# Fitting an antibody to a MarR-family regulator

The surface we are looking at was largely helical, with a run of glutamates, a glutamine and lysines, an oily patch of leucines and phenylalanine alongside, and loops and strands at its edges. It belonged to a DNA-binding transcriptional regulator of the MarR family, from an unclassified Paenibacillus.

Target sequence: MERFAQRAKNRIKLLENPFNLASGHIFVLMYLHRTEICRVNDVVKLLGITSGAATGLTDKLVSLSLIERTRPEDDRRVVQLSLTEQGKETVELIRKQRMEWFTGLIGQMEEDQVDLITDAFKLLLQALEEK

The binder was an antibody Fv, with a heavy chain (HC) and a light chain (LC).

Starting design: VH: EVQLLESGGGLEQPGGSLRLSCVVSGFTLSDNDMNWVRQAPGKGLEWVAIISSGGGNTYHADSVKGRFTISRDDSKNTLFLQMNNLRAEDTAVYYCTTRVESGDEFGFRFWGQGTLVTVSS VL: DIVMTQSPLSLPVSPGEPASISCRSTQSLQNIGVTFLDWYLQKPGQSPQLLIYLVSNRASGVPDRFSGSGSGTYFTLKISRVEAEDFGVYYCVQRLQKPYTFGQGTKLEIK

Structure prediction before any mutation:
């Protein structure tokens, strides 16, 4: 179990290397892809980091043109973060690359092995959703 | 079905103003980045402006900055380009264009048919 | 601003022959493993249409005789056998940074 988790983590990091982004940056991008909008305080909660570190992380993503800051018309004191066009494309390509790796991994397996792993993941997902 | 329809073009004097409209259907305007691209007669394509999804940031090409303003009215599914202090070099066909998120394709996937703006004395 | 330079600007071709169009940028179009280069075709009297996005991906409905390749600052669009409907002006565009910029266009025309 522990060796598998570590190997999977290492392989995911290798897939992320062509994008040259830290794991925290990728988590924020994936979060925004799901939620469409967030604030810096949401990054603080997501990553369990200081407000200053979250500002630095989001400043980096802005400088890379992956996210942008917006102010709602009805409350311009609020600063919201959202993906840019580049940010959306980058996230979607990262997700595609991870899926292709995973599909390639299971494509090397026998049908009964795939069924076993699928059932195992369903049970794990069910346990996580109950919490 | 995705559709974009530009209107509001016409003949104007230098220094004059026009407001272009792009009415969209088949998608939600505010969910998509929207662009204006123009093409002078017999010339190539030139990007003019973008308004980001959710009513966010706007960006304008330097050639039009301070004179043109991109905006939208989400309740009418209409994108606008306010064109002030028009110059002869603004003479072009103006297209609205967008991706409309599909999950697979990127770039300027959908284009209107364009509206002609002519600026001459 | 990133300048996009296409070559040739005019390309006379007989139907059935191959065609190759190049596009060069003044700086790399890559950001974080993604290369923001697209190709468009504008047929006479029509709006531009997307052919290839992100260097090499064909848009929906685009025949497999069209292919894109390249990296960094140099990109190529190839047509394996030119058909009658392929004549028009081809543009590359960078979407790495604003302002987004197009090449000058390459007119593919009947020899």
């Amino acid at each position: 179990m522990e060796r598998f988790a570590q190997r999977a983590k290492n392989r995911i990091k290798l897939l992320e290397n062509p994008f040259n982004l830290a794991s925290g940056h990728i988590f924020v991008l994936m979060y925004l892809h799901r939620t469409e909008i967030c604030r810096v305080n949401d990054v603080v909660k997501l990553l369990g980091i200081t407000s200053g570190a979250a500002t630095g992380l989001t400043d980096k993503l802005v400088s890379l043109s992956l996210i942008e800051r917006t102010r709602p018309e009805d409350d311009r004191r609020v600063v919201q973060l959202s993906l840019t066009e580049q940010g959306k494309e980058t996230v979607e390509l990262i997700r595609k690359q991870r899926m292709e790796w995973f599909t390639g991994l299971i494509g090397q397996m026998e049908e009964d092995q795939v069924d076993l792993i699928t059932d195992a993941f369903k049970l794990l997902l069910q346990a996580l959703e109950e919490k | 079905e995705v559709q974009l329809l530009e209107s509001g073009g016409g003949l104007e004097q230098p220094g004059g103003s026009l407001r272009l409209s792009c009415v969209v259907s088949g998608f939600t305007l505010s969910d998509n980045d929207m662009n204006w691209v123009r093409q002078a007669p017999g010339k190539g394509l030139e990007w003019v402006a973008i308004i980001s999804s959710g009513g966010g940031n706007t960006y304008h090409a330097d050639s039009v900055k301070g004179r043109f303003t991109i905006s939208r009215d989400d309740s009418k599914n209409t994108l606008f380009l306010q064109m002030n202090n028009l110059r002869a070099e603004d003479t072009a066909v103006y297209y609205c264009t967008t991706r409309v998120e599909s999950g697979d394709e990127f770039g300027f996937r959908f284009w209107g048919q364009g509206t002609l703006v002519t600026v001459s004395s | 601003d990133i300048v996009m330079t296409q070559s040739p600007l005019s390309l006379p071709v007989s139907p059935g022959e191959p065609a190759s169009i190049s596009c060069r940028s003044t700086q790399s179009l890559q950001n974080i493993g993604v290369t923001f280069l697209d190709w468009y075709l504008q047929k006479p009297g029509q709006s531009p249409q997307l052919l290839i996005y992100l260097v090499s991906n064909r848009a929906s409905g685009v025949p497999d005789r069209f292919s894109g390749s390249g990296s960094g600052t140099y990109f190529t669009l190839k047509i394996s056998r030119v058909e009658a409907e392929d004549f028009g002006v081809y543009y590359c565009v960078q979407r790495l940074q604003k302002p987004y910029t197009f090449g000058q266009g390459t007119k593919l025309e009947i020899k």

All structures, and all verdicts on whether binding rose, fell or held, were computed rather than measured. Numbering runs sequentially along each chain, not by an antibody scheme, and residues without HC or LC are the target's. Each variant was compared with the parent, the best design so far.

## 1. HC Ser53 and LC Arg95

We began with HC serine 53 to tryptophan and LC arginine 95 to histidine. The serine, in CDR-H2, hydrogen-bonded to Lys88, while the arginine, in CDR-L3, formed a salt bridge with Glu89.

Predicted affinity was far lower, and the variant could not be placed reliably. Tryptophan may have crowded the site, and mostly neutral histidine would poorly replace arginine's charge. Either could have been responsible.

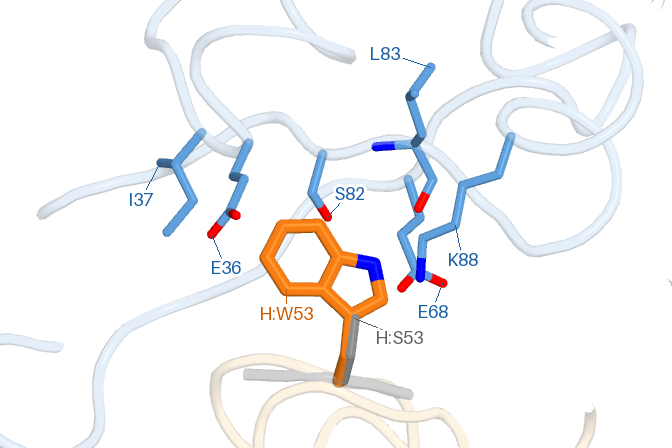
HC serine 53 to tryptophan on the parent's pose, near Glu36 and Lys88, with the old side chain gray, the new orange and target residues blue. Dashes in these pictures mark polar contacts in a single prediction; the discussion ignores those that don't recur across predictions.

## 2. HC Ser102 and LC Leu96

Next came HC serine 102 to asparagine and LC leucine 96 to phenylalanine. The serine, in CDR-H3, had no lasting contact; the leucine's backbone hydrogen-bonded to Gln86.

The pair was expected to help, and this variant became the parent. LC Phe96 kept its bond, and HC Asn102 made a backbone hydrogen bond with Glu92. Salt bridges appeared from HC Arg99 to Glu89 and HC Glu101 to Lys88, along with a backbone bond between HC Asp104 and Lys96. CDR-H3 may have settled more closely, though neither mutation could be credited alone.

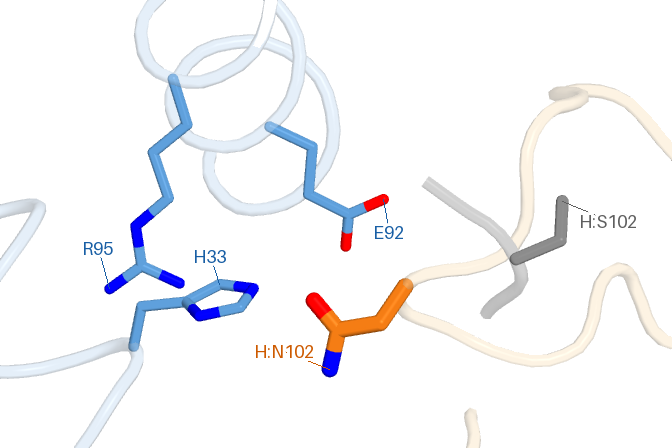
HC serine 102 to asparagine near the target's His33, Glu92 and Arg95, with the old binder laid onto the new pose.

## 3. HC Phe106 and HC Gly107

Staying in CDR-H3, we had HC phenylalanine 106 to serine and HC glycine 107 to aspartate. The ring lay against Glu89, Glu92 and Leu93; the glycine had no regular partner.

This was predicted to diminish binding sharply, and no dependable pose emerged. Serine probably left the ring's space unfilled, while aspartate brought negative charge toward an acidic helix.

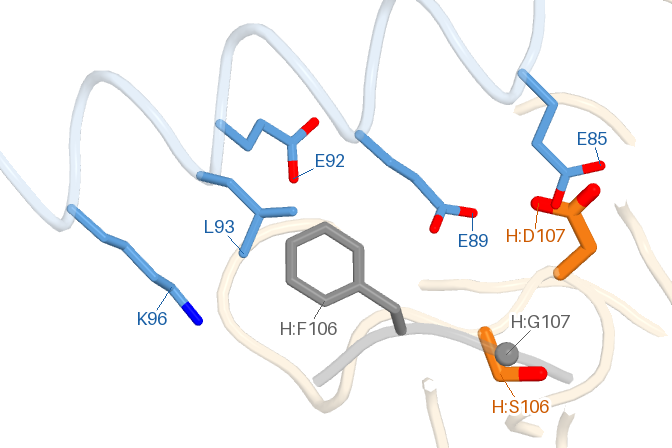
HC phenylalanine 106 to serine and glycine 107 to aspartate on the parent's pose, near Glu89, Glu92 and Leu93.

## 4. LC Ile32 and LC Arg95

Here LC isoleucine 32 to leucine accompanied LC arginine 95 to threonine. The isoleucine, in CDR-L1, nestled against Phe19, Leu21 and Leu64, and the arginine paired with Glu89.

The variant was expected to be a much weaker binder, its position uncertain. Both replacements of LC Arg95 had now fared badly, suggesting that its charge mattered, although leucine's different branching might also have spoiled the fit.

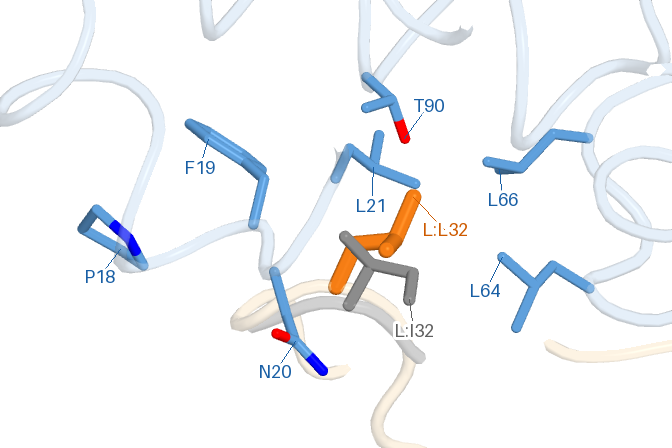
LC isoleucine 32 to leucine on the parent's pose, near Phe19, Leu21 and Leu64.

## 5. HC Gly55 and LC Tyr100

Now consider HC glycine 55 to alanine with LC tyrosine 100 to phenylalanine. The glycine made no consistent contact, and the tyrosine only grazed Glu85.

Predicted affinity was essentially unchanged, so the parent stayed. HC Ala55 rested against Ile37, LC Phe100 still grazed Glu85, and HC Asp104 lost its bond to Lys96. Small gains and losses may have cancelled.

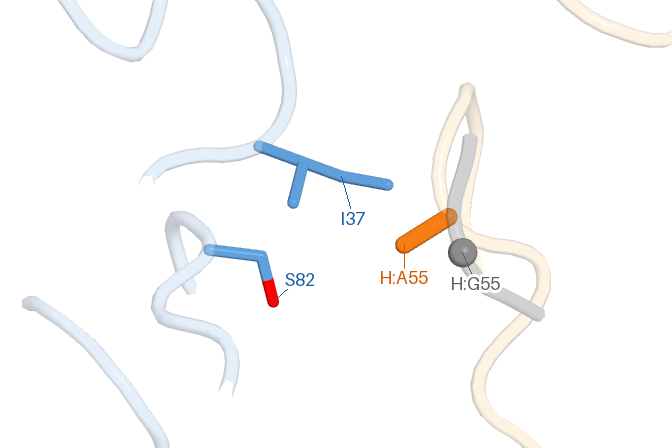
HC glycine 55 to alanine, with Ile37 and Ser82.

## 6. HC Ser53 and LC Gly33

This variant joined HC serine 53 to histidine with LC glycine 33 to glutamate. The serine bonded to Lys88, and the glycine brushed Pro18.

The mutations were expected to hurt badly. Yet HC His53 kept the Lys88 bond and leaned on Glu36, while LC Glu33 met Pro18, though LC Asn31 no longer packed against Gln86. These contacts hardly explained the drop. Perhaps histidine was too bulky, or CDR-L1 needed glycine's flexibility.

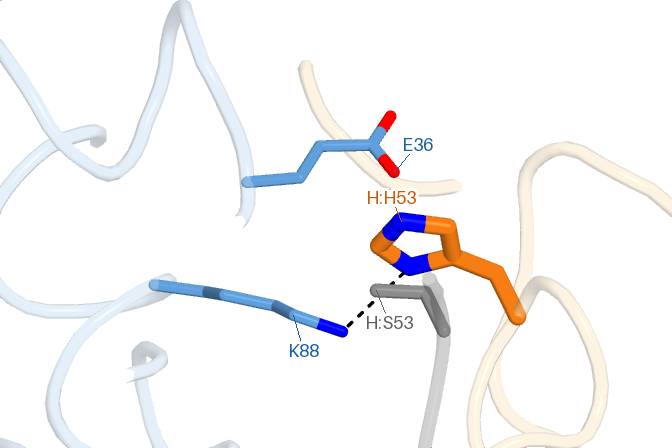
HC serine 53 to histidine, with Glu36 and Lys88.

## 7. HC Phe108 and LC Leu54

The next mutations were HC phenylalanine 108 to leucine and LC leucine 54 to isoleucine. The phenylalanine had no steady target contact; the leucine, in CDR-L2, lightly touched Glu89 and Leu93.

Predicted affinity fell a long way. LC Ile54 grazed only Leu93, and HC Leu108 stayed clear of the target, but HC Asn102 and HC Asp104 both lost their backbone bonds. One reading is that the phenylalanine had supported CDR-H3 from within.

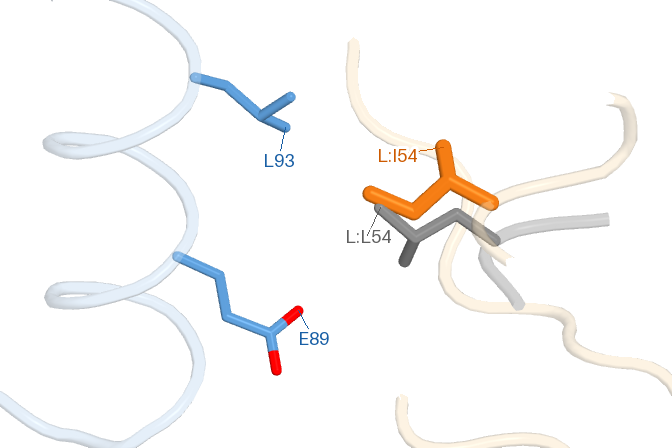
LC leucine 54 to isoleucine, with Glu89 and Leu93.

## 8. HC Phe108 and LC Gly33

We then saw HC phenylalanine 108 to asparagine with LC glycine 33 to proline. The former made no stable contact, and the latter just reached Pro18.

A far weaker binder was expected, and no convincing pose was found. Loop shape was a plausible cause: proline restricts a backbone that glycine leaves free, and asparagine cannot replace an aromatic support.

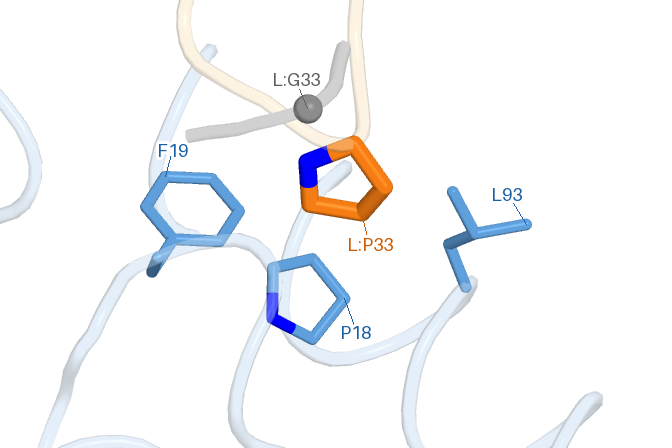
LC glycine 33 to proline, with Pro18, Phe19 and Leu93.

## 9. HC Asp104 and LC Tyr100

A charge reversal, HC aspartate 104 to arginine, came with LC tyrosine 100 to phenylalanine. The aspartate shared a backbone hydrogen bond with Lys96, and the tyrosine skimmed Glu85.

Together they were predicted to diminish binding greatly, leaving the pose unresolved. Because variant 5 had tolerated both LC Phe100 and the loss of that bond, suspicion fell on the arginine itself, perhaps repelled by Lys96.

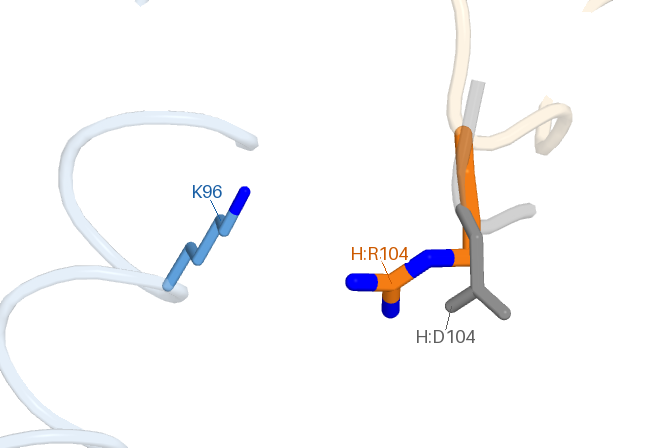
HC aspartate 104 to arginine, with Lys96.

## 10. HC Asn57 and LC Tyr100

Take HC asparagine 57 to aspartate, plus LC tyrosine 100 to valine. The asparagine hydrogen-bonded to Glu68, on a strand, while the tyrosine sat at the edge of Glu85.

Predicted affinity was much lower, with no trustworthy placement. Aspartate would exchange a hydrogen-bond donor for a charge that repels Glu68. Valine also removed a ring that might have braced the antibody.

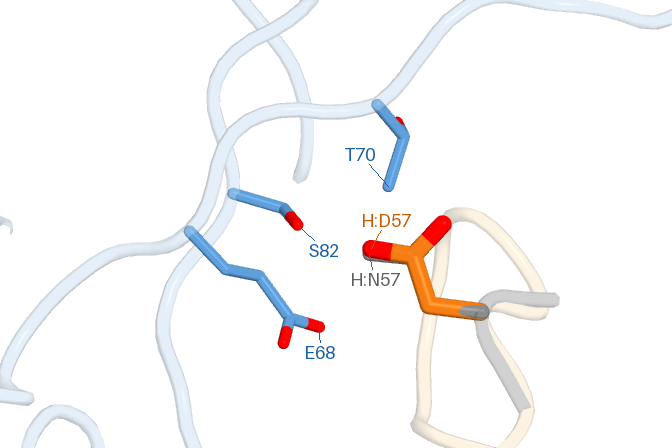
HC asparagine 57 to aspartate on the parent's pose, near Glu68, Thr70 and Ser82.

## 11. HC Phe106 and LC Leu54

HC phenylalanine 106 to tryptophan was paired with LC leucine 54 to lysine. The ring covered Glu89, Glu92 and Leu93, and the leucine brushed Glu89 and Leu93.

This was expected to hurt severely, and the complex could not be modelled with confidence. With smaller and larger replacements both in losing variants, phenylalanine may have been a close fit. Lysine might also have been unwelcome beside oily Leu93.

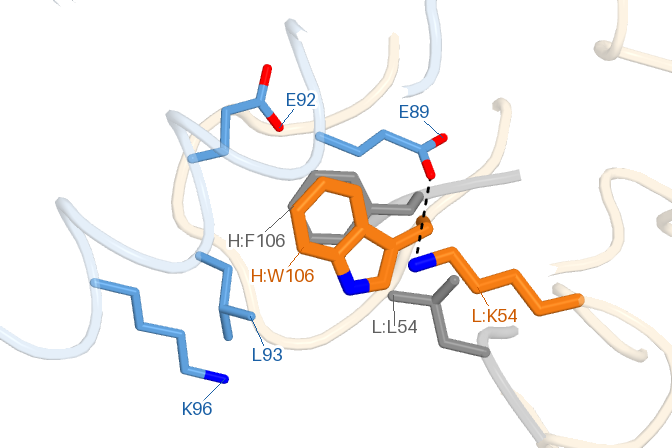
HC phenylalanine 106 to tryptophan and LC leucine 54 to lysine, with Glu89, Glu92, Leu93 and Lys96.

## 12. HC Gly54 and HC Gly55

Back in CDR-H2, we had HC glycine 54 to alanine and HC glycine 55 to alanine. The first glanced off Glu36; the second had no settled contact.

The change was predicted to boost binding, giving us a new parent. HC Ala54 packed against Glu36 and HC Ala55 grazed Ser82, although HC Asp104 lost its Lys96 bond. The methyl groups probably filled space and steadied the loop. Variant 5 hinted that position 54 mattered more, but it was never changed alone.

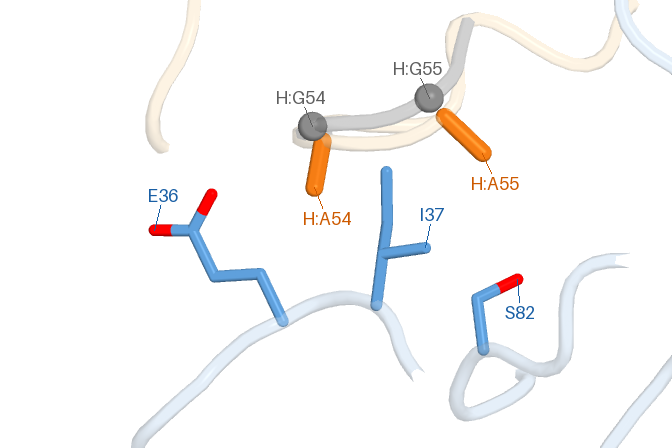
HC glycines 54 and 55 to alanine, with Glu36, Ile37 and Ser82.

## 13. HC Tyr59

A single mutation followed, HC tyrosine 59 to phenylalanine, at a CDR-H2 position with no persistent target contact.

It was expected to make little difference, and the parent was retained. Phenylalanine found no partner either, so the hydroxyl seemed dispensable.

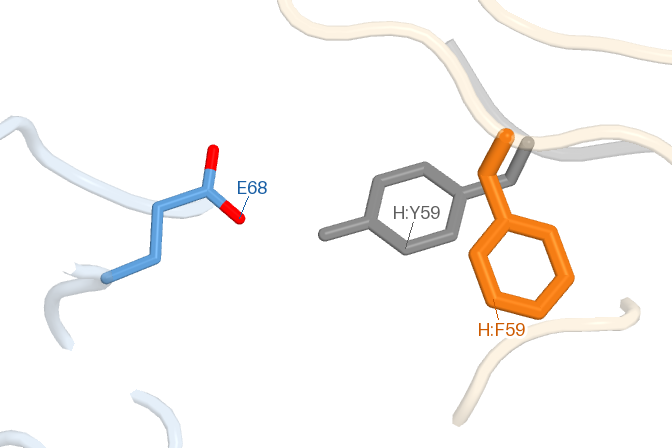
HC tyrosine 59 to phenylalanine, with Glu68.

## 14. HC Tyr59 and LC Phe96

Two rings went at once in HC tyrosine 59 to isoleucine and LC phenylalanine 96 to glycine. The tyrosine stood apart from the target, while the phenylalanine's backbone bonded to Gln86.

Predicted affinity held about level, so neither was kept. HC Ile59 grazed Glu68, and LC Gly96 only brushed Ser65 and Gln86. LC Asn31 lost its Gln86 bond and HC Ala54 its Glu36 packing. In apparent compensation, LC Arg95 bonded to Gln86, LC Tyr100 bonded to Glu85, and LC Ile32 reached Leu66.

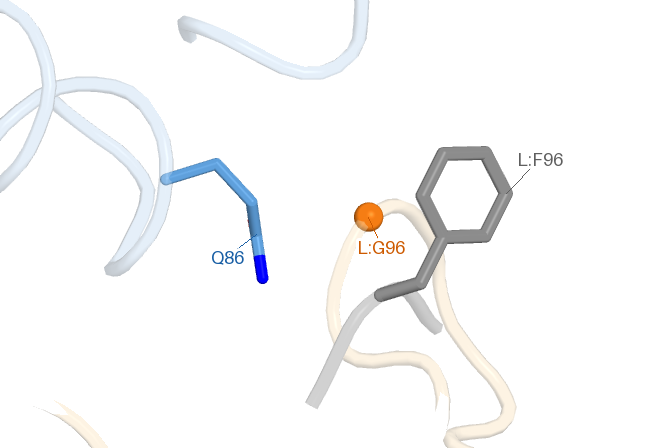
LC phenylalanine 96 to glycine, with Gln86.

## 15. LC Phe36

In CDR-L1 came LC phenylalanine 36 to tryptophan. The old ring lay across Gln86 and Glu89.

This variant was expected to be a stronger binder and became the parent. Tryptophan kept both partners. LC Ile32 gained packing against Leu66 and Thr90, and HC Asp33 against Glu85, while LC Asn31 let go of Gln86. The broader ring probably covered the helix better and shifted its neighbors.

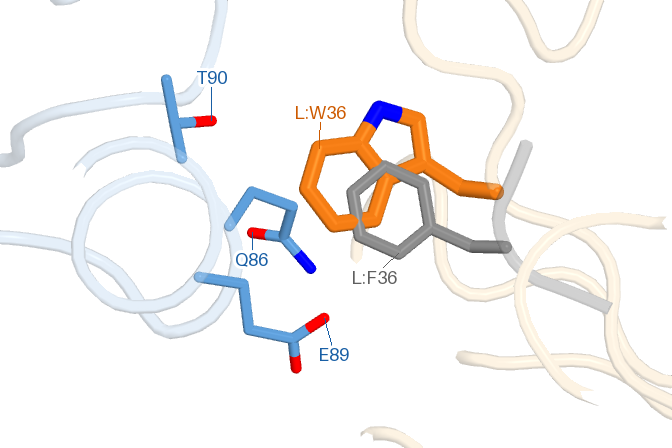
LC phenylalanine 36 to tryptophan, with Gln86, Glu89 and Thr90.

## What the predictions favored

Variant 15 was the best overall, carrying HC Ala54, HC Ala55, HC Asn102, LC Trp36 and LC Phe96. Its predicted affinity was far higher than the starting design's, though confidence in the modelled interface was only moderate.

Final design: VH: EVQLLESGGGLEQPGGSLRLSCVVSGFTLSDNDMNWVRQAPGKGLEWVAIISSAAGNTYHADSVKGRFTISRDDSKNTLFLQMNNLRAEDTAVYYCTTRVENGDEFGFRFWGQGTLVTVSS VL: DIVMTQSPLSLPVSPGEPASISCRSTQSLQNIGVTWLDWYLQKPGQSPQLLIYLVSNRASGVPDRFSGSGSGTYFTLKISRVEAEDFGVYYCVQRFQKPYTFGQGTKLEIK

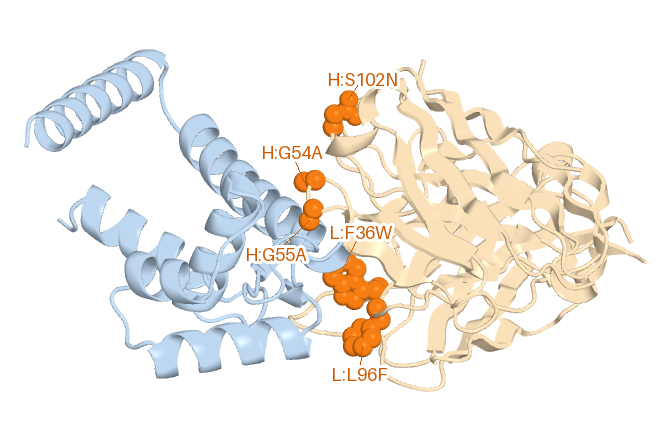
The final complex, with the target pale blue, the binder pale orange and side chains differing from the start as orange spheres.

So what did this target want? The predictions favored positive charges facing the acidic helix: LC Arg95 at Glu89, HC Arg99 at Glu92 and LC Lys98 at Glu85. They favored rings lying along that helix, with tryptophan at LC 36, the only gain traced to a single mutation, and phenylalanine at HC 106. The oily patch around Phe19, Leu21, Leu64 and Leu93 suited aliphatic LC Ile32, LC Val34 and LC Leu54. In CDR-H2, the preference was for small or neutral polar residues, with HC Ser53 at Lys88, HC Ala54 at Glu36 and HC Asn57 at Glu68.

The warnings were less certain, since they came from paired mutations. The predictions argued against bulk at HC 53, an acid facing Glu68, a base beside Lys96, and replacing LC Arg95 or HC Phe106. They also favored leaving LC Gly33 and HC Phe108 alone, as these may have shaped the binding loops while making little or no contact themselves.